# A nanobody against the helical surface of FliS

A glutamine sits among the small and hydrophobic residues of one helical face of FliS, the flagellar export chaperone of Timonella senegalensis. Its amide can both donate and accept hydrogen bonds, and several side chains of a 118-residue nanobody gathered around it in the starting design. Every structure and binding effect described here was predicted by computation, not measured.

Target sequence: MSYQNNRDEYLKNSVMSASPAALLIMLYDRAILDIRRAESAVETGNLHLVSGHLIHAQDIVTELTNSLDVTVWEGGAQLRALYLHLYSALLTANLTKSSEEMAECREILEELRVGWREAAAMGAGAPTHNGGGLGVG

Starting nanobody: QVQLQESGGGLVQAGGSLRLSCAASGYTSSIFIMGWYRQAPGKEREFVAAIFFSGRTLYADSVKGRFTISRDNAKNTVYLQMNSLKPEDTAVYYCAASTSSRGFTDYWGQGTQVTVSS

This is the structural model for those sequences.
């Protein structure tokens, strides 16, 4: 039941000229930017800005987690576990104000983004979008 | 299409070491993440460690500095070296592989029991 609905939604998005992977890549780009801004805030001594940036990144990770329905999408269980780990790591990084821990979180997202870019390339066949991360819808 | 076989589990005293292995076979060319997860009785499966195709590794906080994940690309085999084992490390350990084909397909092994006695 849920698997059929997820597949139907994916096909619909493909007909509308945007793959689900491309839309997810845009969310990754935004979360990565948030973490980079938090890192920069630490480097410039603006620790009061760190929480806002990291909380926004945590909200995006929550959205990514909630958008996975492991009963619908067989491939989502490992990814969901990694998102839960990432949420906890961002919380810890914010408590410690550690730019090294922030960078670790950002690097995890960057690696996962590579996987989504590969998935988009394989699913699209002949990609029609420019860089996947343009225009959060 | 990808099959995973774990080995190396067993009973060990606290403070001891074990090395888990996970051999991947079948259609392995699109695997981009391999990792270890564990599940203690009555608990949800939790992340332990992962290694990306790039060689980047990541670890759960509870195992950092004690566990090391590594990969032998020629054998499509991932290892988890577990040192300084504690009773709370007791669990069934599952190997997982993610392929990039078809939008992140996961494959899981059957699990291998690790028991750490005090």
């Amino acid at each position: 039941m849920s698997y059929q609905n997820n597949r139907d939604e994916y096909l619909k998005n493909s007909v509308m000229s945007a793959s689900p992977a491309a839309l997810l890549i845009m969310l990754y780009d935004r979360a990565i930017l948030d973490i980079r801004r938090a890192e920069s805030a630490v480097e410039t001594g603006n620790l009061h800005l760190v929480s806002g940036h990291l909380i926004h990144a945590q909200d995006i990770v929550t959205e990514l987690t909630n958008s996975l329905d492991v009963t619908v999408w067989e491939g989502g269980a490992q990814l969901r576990a990694l998102y839960l780990h990432l949420y906890s790591a961002l919380l810890t990084a914010n408590l410690t104000k550690s730019s090294e821990e922030m960078a670790e979180c950002r690097e995890i997202l960057e690696e996962l983004r590579v996987g989504w870019r590969e998935a988009a390339a394989m699913g699209a066949g002949a990609p029609t979008h420019n860089g996947g991360g343009l225009g959060v819808g | 299409q990808v099959q995973l076989q774990e080995s190396g589990g067993g009973l060990v005293q606290a403070g001891g070491s074990l090395r888990l292995s996970c051999a991947a076979s079948g259609y392995t060319s699109s695997i981009f993440i391999m990792g270890w997860y564990r599940q203690a009785p009555g608990k949800e499966r939790e992340f332990v460690a992962a290694i990306f195709f790039s060689g980047r590794t990541l670890y759960a906080d509870s195992v950092k500095g004690r566990f090391t994940i590594s990969r032998d690309n020629a054998k499509n085999t991932v290892y988890l070296q577990m040192n300084s084992l504690k009773p709370e490390d007791t669990a069934v350990y599952y190997c997982a592989a993610s392929t990039s084909s078809r939008g992140f397909t996961d494959y899981w092994g059957q699990g291998t029991q690790v028991t750490v006695s005090s």

Residues are numbered sequentially along each chain, not by an antibody scheme. The glutamine, target Gln78, formed hydrogen bonds with binder Tyr37 and Ser98, while binder Asp106 bonded to its backbone. Nearby, target Leu79, Leu112, Gly115 and Trp116 offered a largely nonpolar surface, bordered by the acidic Glu107 and Glu111. Each round mutated the baseline, meaning the best nanobody up to that point.

## The surface around target Gly115 and Trp116

Round 1 combined I33L+L58F+S100M. In CDR1, Ile33 had only grazed target Gln78, Leu82 and Leu112. Leu58 in CDR2 had rested against target His85 and Ile108, and Ser100 in CDR3 had skimmed target Gly115, Glu118, Ala119 and Met122. The modelled interface improved, and all three mutations entered the baseline.

Met100 now lay against target Gly115, Trp116 and Ala119, while Leu33 met Gln78 and Phe58 met Ile108. Glycine and alanine leave room on a helix surface that a flexible, nonpolar methionine can cover. That may have helped, although no mutation was tested alone.

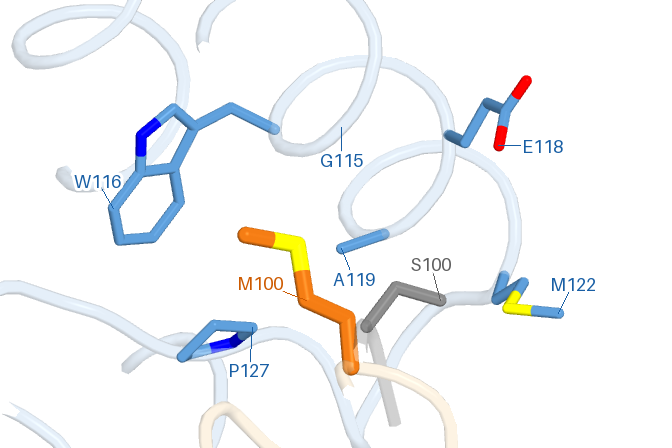
S100M near target Gly115, Trp116 and Ala119, with the old side chain in gray, the new one in orange and target residues in blue. Dashes in these pictures mark polar contacts in a single prediction; a bond that most other predictions lack is treated as absent in the text.

Round 2 introduced F32Y+F104Y+D106S. Phe32 had touched target Leu112 and Gly115, and Phe104 had lain among target Gly75, Leu79, Trp116 and Pro127. Asp106 had contacted target Gly75 and Gln78 and hydrogen-bonded to the backbone of Ala77 and Gln78. The set was predicted to weaken binding greatly.

Tyr32 bonded to the target backbone at Glu111 and Gly115, and Tyr104 touched target Trp73, Leu79 and Trp116. Ser106 bonded only to the backbone of target Gly75, and binder Met100 lost its contact with Ala119. A carboxylate suits the exposed backbone amides near the start of a helix, so removing Asp106 was one plausible cost. Placing a hydroxyl in the nonpolar surroundings of position 104 was another.

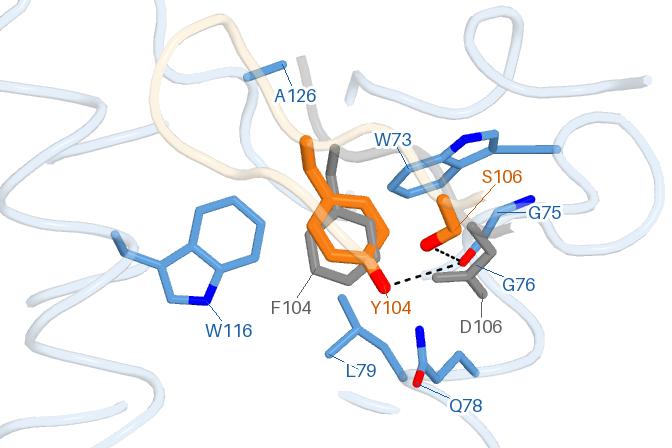
F104Y+D106S beside target Trp73, Gly75, Gln78, Leu79 and Trp116.

## Target Gln78 and the surrounding loops

In round 3 the mutations were Y59D+S98L+D106K. Tyr59 had made marginal contact with target His85, Ser98 had hydrogen-bonded to target Gln78, and Asp106 had held the adjoining backbone. The modelled interface deteriorated sharply, and the nanobody could not be placed reliably. Leucine cannot replace serine's side-chain hydrogen bond, and lysine reverses aspartate's charge, so the polar network around Gln78 was probably disrupted.

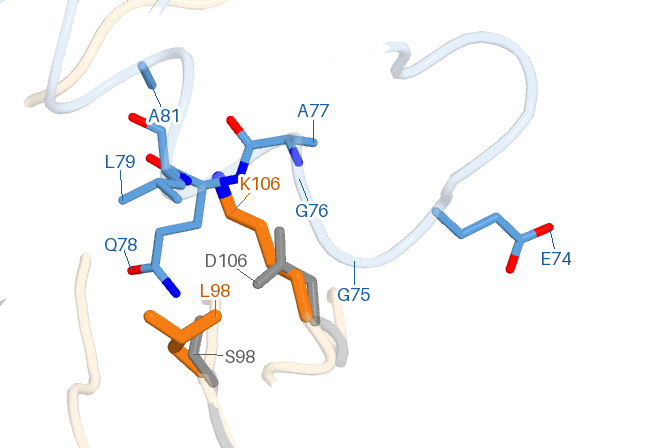
S98L+D106K laid onto the baseline pose, near target Gly75, Ala77 and Gln78.

Round 4 applied F32I+F58H+G103D. Phe32 had covered target Leu112 and Gly115, Phe58 had leaned on target Ile108, and Gly103 had just reached target Gly125. Predicted binding was much weaker, with no dependable arrangement of the complex. Reduced hydrophobic coverage or a less flexible CDR3 could have been responsible.

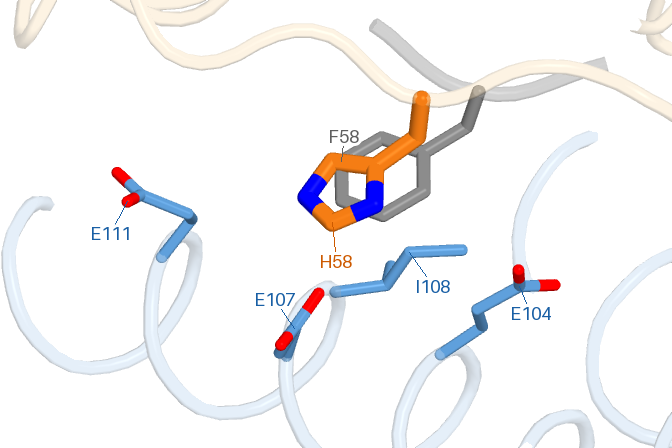
F58H with target Glu104, Glu107, Ile108 and Glu111.

Round 5 paired S98E+F104L, replacing the serine bonded to target Gln78 and the ring beside target Leu79 and Trp116. This was predicted to weaken binding.

Glu98 bonded to the target backbone at Gly76 and Leu79. Leu104 kept target Gly75, Leu79 and Trp116, gaining Gly76 and losing Pro127, and binder Asp106 added a backbone bond to Gly76. These contacts did not readily explain the decline. A second carboxylate near Asp106 may have been costly, or leucine may have fitted less closely than a flat ring.

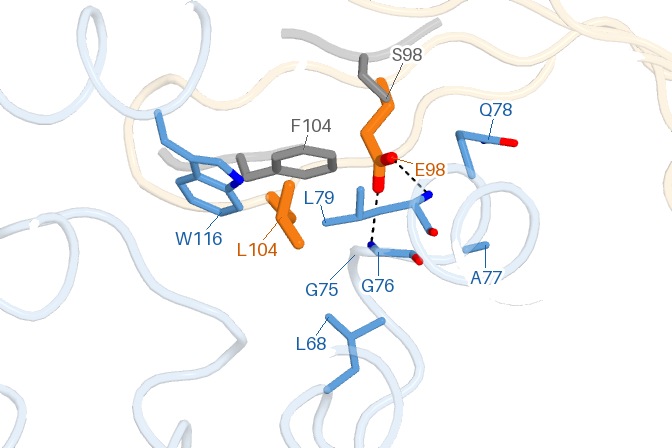
S98E+F104L among target Gly76, Gln78, Leu79 and Trp116.

## The acidic edge and its hydrophobic neighbours

Round 6 changed CDR2 through F52I+R56D+F58V. Phe52 had lain against target Glu111 and Leu112, Arg56 had formed salt bridges with target Glu107 and Glu111, and Phe58 had covered target Ile108. A large deterioration of the modelled interface followed, leaving no trustworthy pose. Aspartate would be expected to repel the two glutamates, while the smaller, branched side chains probably covered less surface than the rings.

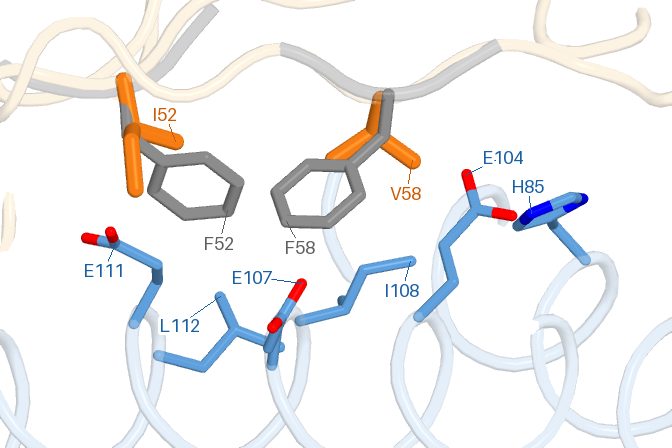
F52I+F58V superimposed on the baseline pose, with target Ile108, Glu111 and Leu112.

Round 7 brought in L33V+S54R+F104N. Leu33 had touched target Gln78, Ser54 had hydrogen-bonded to target Glu111, and Phe104 had occupied the patch at target Leu79 and Trp116. The combination was predicted to weaken binding severely, and its contacts could not be assigned. Arginine might seem suited to the acidic edge, but any benefit could have been outweighed by its bulk or by a polar asparagine facing the hydrophobic patch.

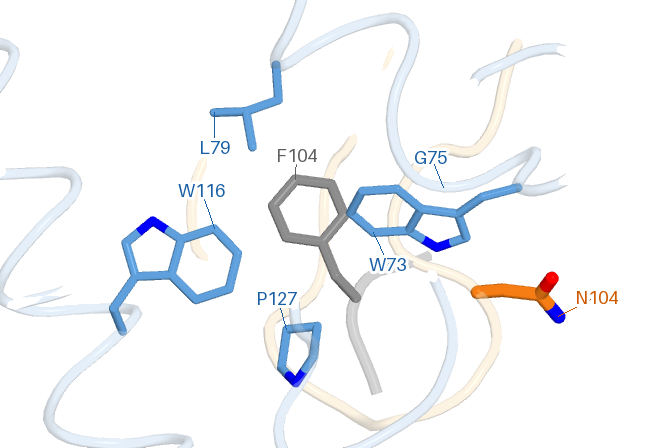
F104N laid onto the baseline pose, beside target Leu79, Trp116 and Pro127.

F32V+S98Q made up round 8, altering the ring over target Leu112 and Gly115 and the serine partner of target Gln78. The modelled interface became far poorer, with no settled placement. Glutamine can still form hydrogen bonds, but it may have been too long for the serine's site, and valine may have been too short to replace the ring.

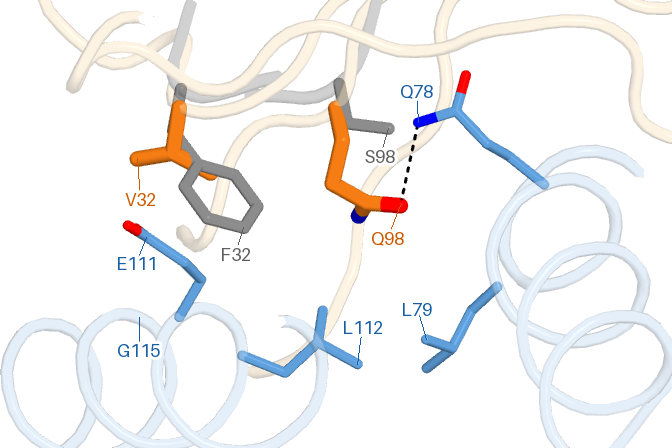
F32V+S98Q near target Gln78, Leu112 and Gly115.

Round 9 tested F52H+R56H+D106N. Phe52 had contacted target Glu111 and Leu112, Arg56 had paired with target Glu107 and Glu111, and Asp106 had bonded to the target backbone at Ala77 and Gln78. Predicted binding fell steeply, and no credible pose emerged. Histidine is mostly uncharged at neutral pH and asparagine is neutral, so these seemingly mild substitutions probably removed useful charges on both sides of the interface.

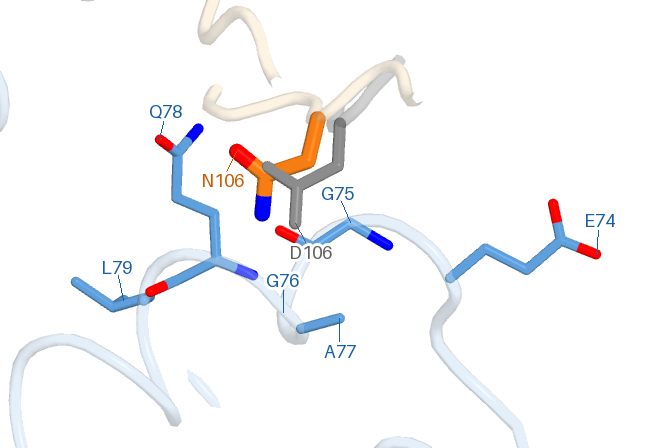
D106N overlaid on the baseline pose, near target Gly75, Ala77 and Gln78.

Round 10 used F58P+D106Q, replacing the ring on target Ile108 and the aspartate at the backbone of target Ala77 and Gln78. The pair was predicted to weaken binding substantially, and the geometry of the complex was uncertain. Proline may have distorted the binder's strand, while glutamine lacked aspartate's charge and short reach.

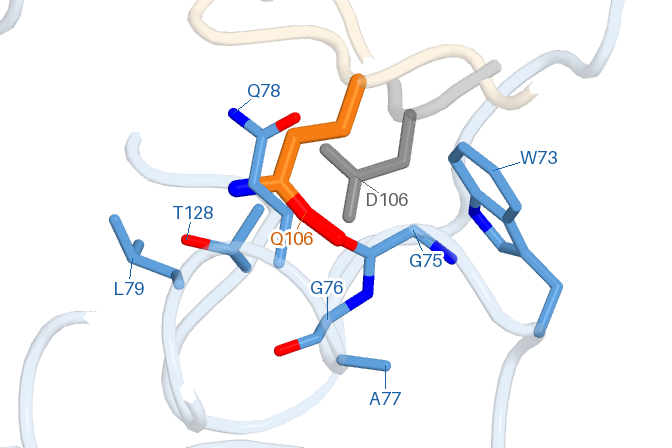
D106Q with target Gly75, Gly76, Ala77 and Gln78.

## The target helix from Glu104 to Ala119

Round 11 combined F32H+M100V. Phe32 had rested on target Leu112 and Gly115, and Met100 had stretched across target Gly115, Trp116 and Ala119. Together the mutations were predicted to strengthen binding, and both were carried into the baseline.

His32 hydrogen-bonded to the backbone of target Glu111 and touched Val114 and Gly115, while Val100 kept only Gly115. Elsewhere, binder Phe104 gained target Leu112 and Gly115, binder Glu44 formed a salt bridge with target Arg80, and binder Asp106 lost contact with target Gly75. These scattered changes suggested that the nanobody had settled differently. Tyr32 had made a similar backbone bond in round 2, so that bond alone was no guarantee of improvement.

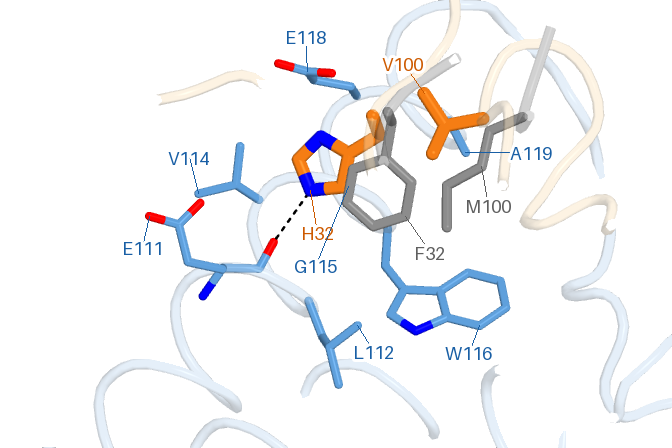
F32H+M100V along target Glu111, Val114, Gly115 and Trp116.

In round 12, L33W+F52T replaced the leucine against target Gln78 and the ring against target Glu111 and Leu112. The modelled interface deteriorated badly, yielding no reliable contacts. Tryptophan may have crowded the residues around Gln78, and threonine probably left Leu112 less well covered.

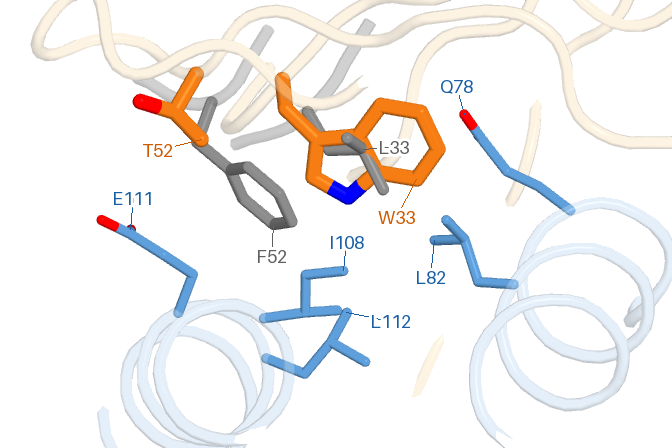
L33W+F52T laid onto the baseline pose, with target Gln78, Leu82, Glu111 and Leu112.

Round 13 introduced S98T+F104L. Ser98 had retained its bond to target Gln78, and Phe104 by now spanned target Leu79, Leu112, Gly115 and Trp116. Binding was predicted to be far weaker.

Thr98 preserved the hydrogen bond, but Leu104 reached only target Gly115 and Trp116. Binder Val100 lost target Gly115, and binder Asp106 lost its backbone bond to target Ala77, although it gained a bond to Gln78 and contact with Gly75. Taken with round 5, this suggested that leucine was a poor substitute for the ring, though position 98 changed both times.

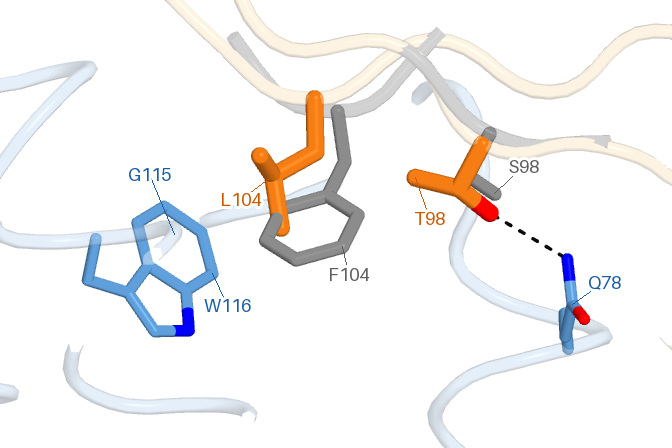
S98T+F104L near target Gln78, Gly115 and Trp116, with the baseline binder laid onto the variant's pose.

Round 14 applied R56G+F58H+G103L. In this baseline, Arg56 had a salt bridge to target Glu107, Phe58 lay among target Glu104, Glu107, Ile108 and Glu111, and Gly103 brushed target Trp116 and Ala119. The modelled interface worsened greatly, and no convincing pose was found. Losing the salt bridge was a plausible cause, but as in round 4, a more polar ring and the loss of a loop glycine could also have contributed.

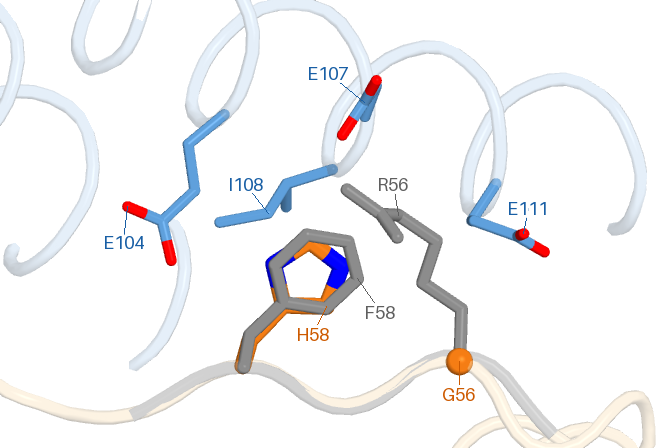
R56G+F58H overlaid on the baseline pose, beside target Glu104, Glu107, Ile108 and Glu111.

Round 15 paired F52K+F104Y. Phe52 had covered target Glu111 and Leu112, and Phe104 had contacted target Leu79, Leu112, Gly115 and Trp116. The mutations were predicted to weaken binding markedly, leaving the nanobody's position unresolved. Lysine could in principle pair with Glu111, but both substitutions brought polar groups toward Leu112, where shedding water may have been costly.

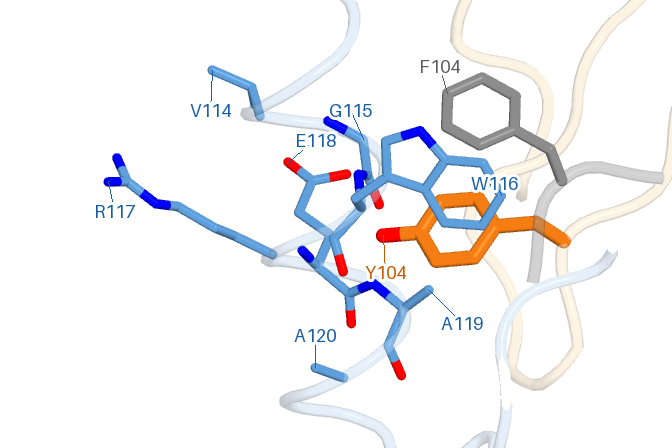
F104Y laid onto the baseline pose, near target Val114, Gly115, Trp116 and Ala119.

## The whole interface

The best design came from round 11 and carried F32H+I33L+L58F+S100V relative to the start. It was predicted to bind far better than the starting nanobody, although confidence in its modelled interface was only moderate.

Final nanobody: QVQLQESGGGLVQAGGSLRLSCAASGYTSSIHLMGWYRQAPGKEREFVAAIFFSGRTFYADSVKGRFTISRDNAKNTVYLQMNSLKPEDTAVYYCAASTVSRGFTDYWGQGTQVTVSS

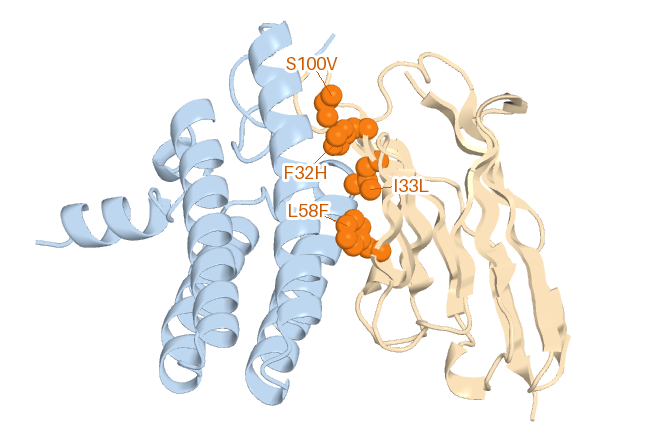
The whole final complex, with the target in pale blue, the binder in pale orange and side chains that differ from the start as orange spheres.

The predictions favored compact polar partners around target Gln78: serine at binder position 98 and aspartate at 106, supported by binder Leu33, Tyr37 and Trp108. On the nonpolar surface, they favored phenylalanine at binder position 104 over target Leu79, Leu112, Gly115 and Trp116, at 52 over Leu112, and at 58 over Ile108. Beside target Gly115, binder His32 and Val100 were preferred as a pair. Complementary charges lined the rim, where binder Arg56, Lys64 and Glu44 met target Glu107, Glu104 and Arg80 respectively, and binder Ser54 hydrogen-bonded to target Glu111.

The predictions disfavored combinations that removed the charge at binder position 56 or 106, enlarged Ser98, replaced Gly103, or made the phenylalanines at 52, 58 and 104 smaller or more polar. Because every round changed several residues, each single-position preference remains an inference.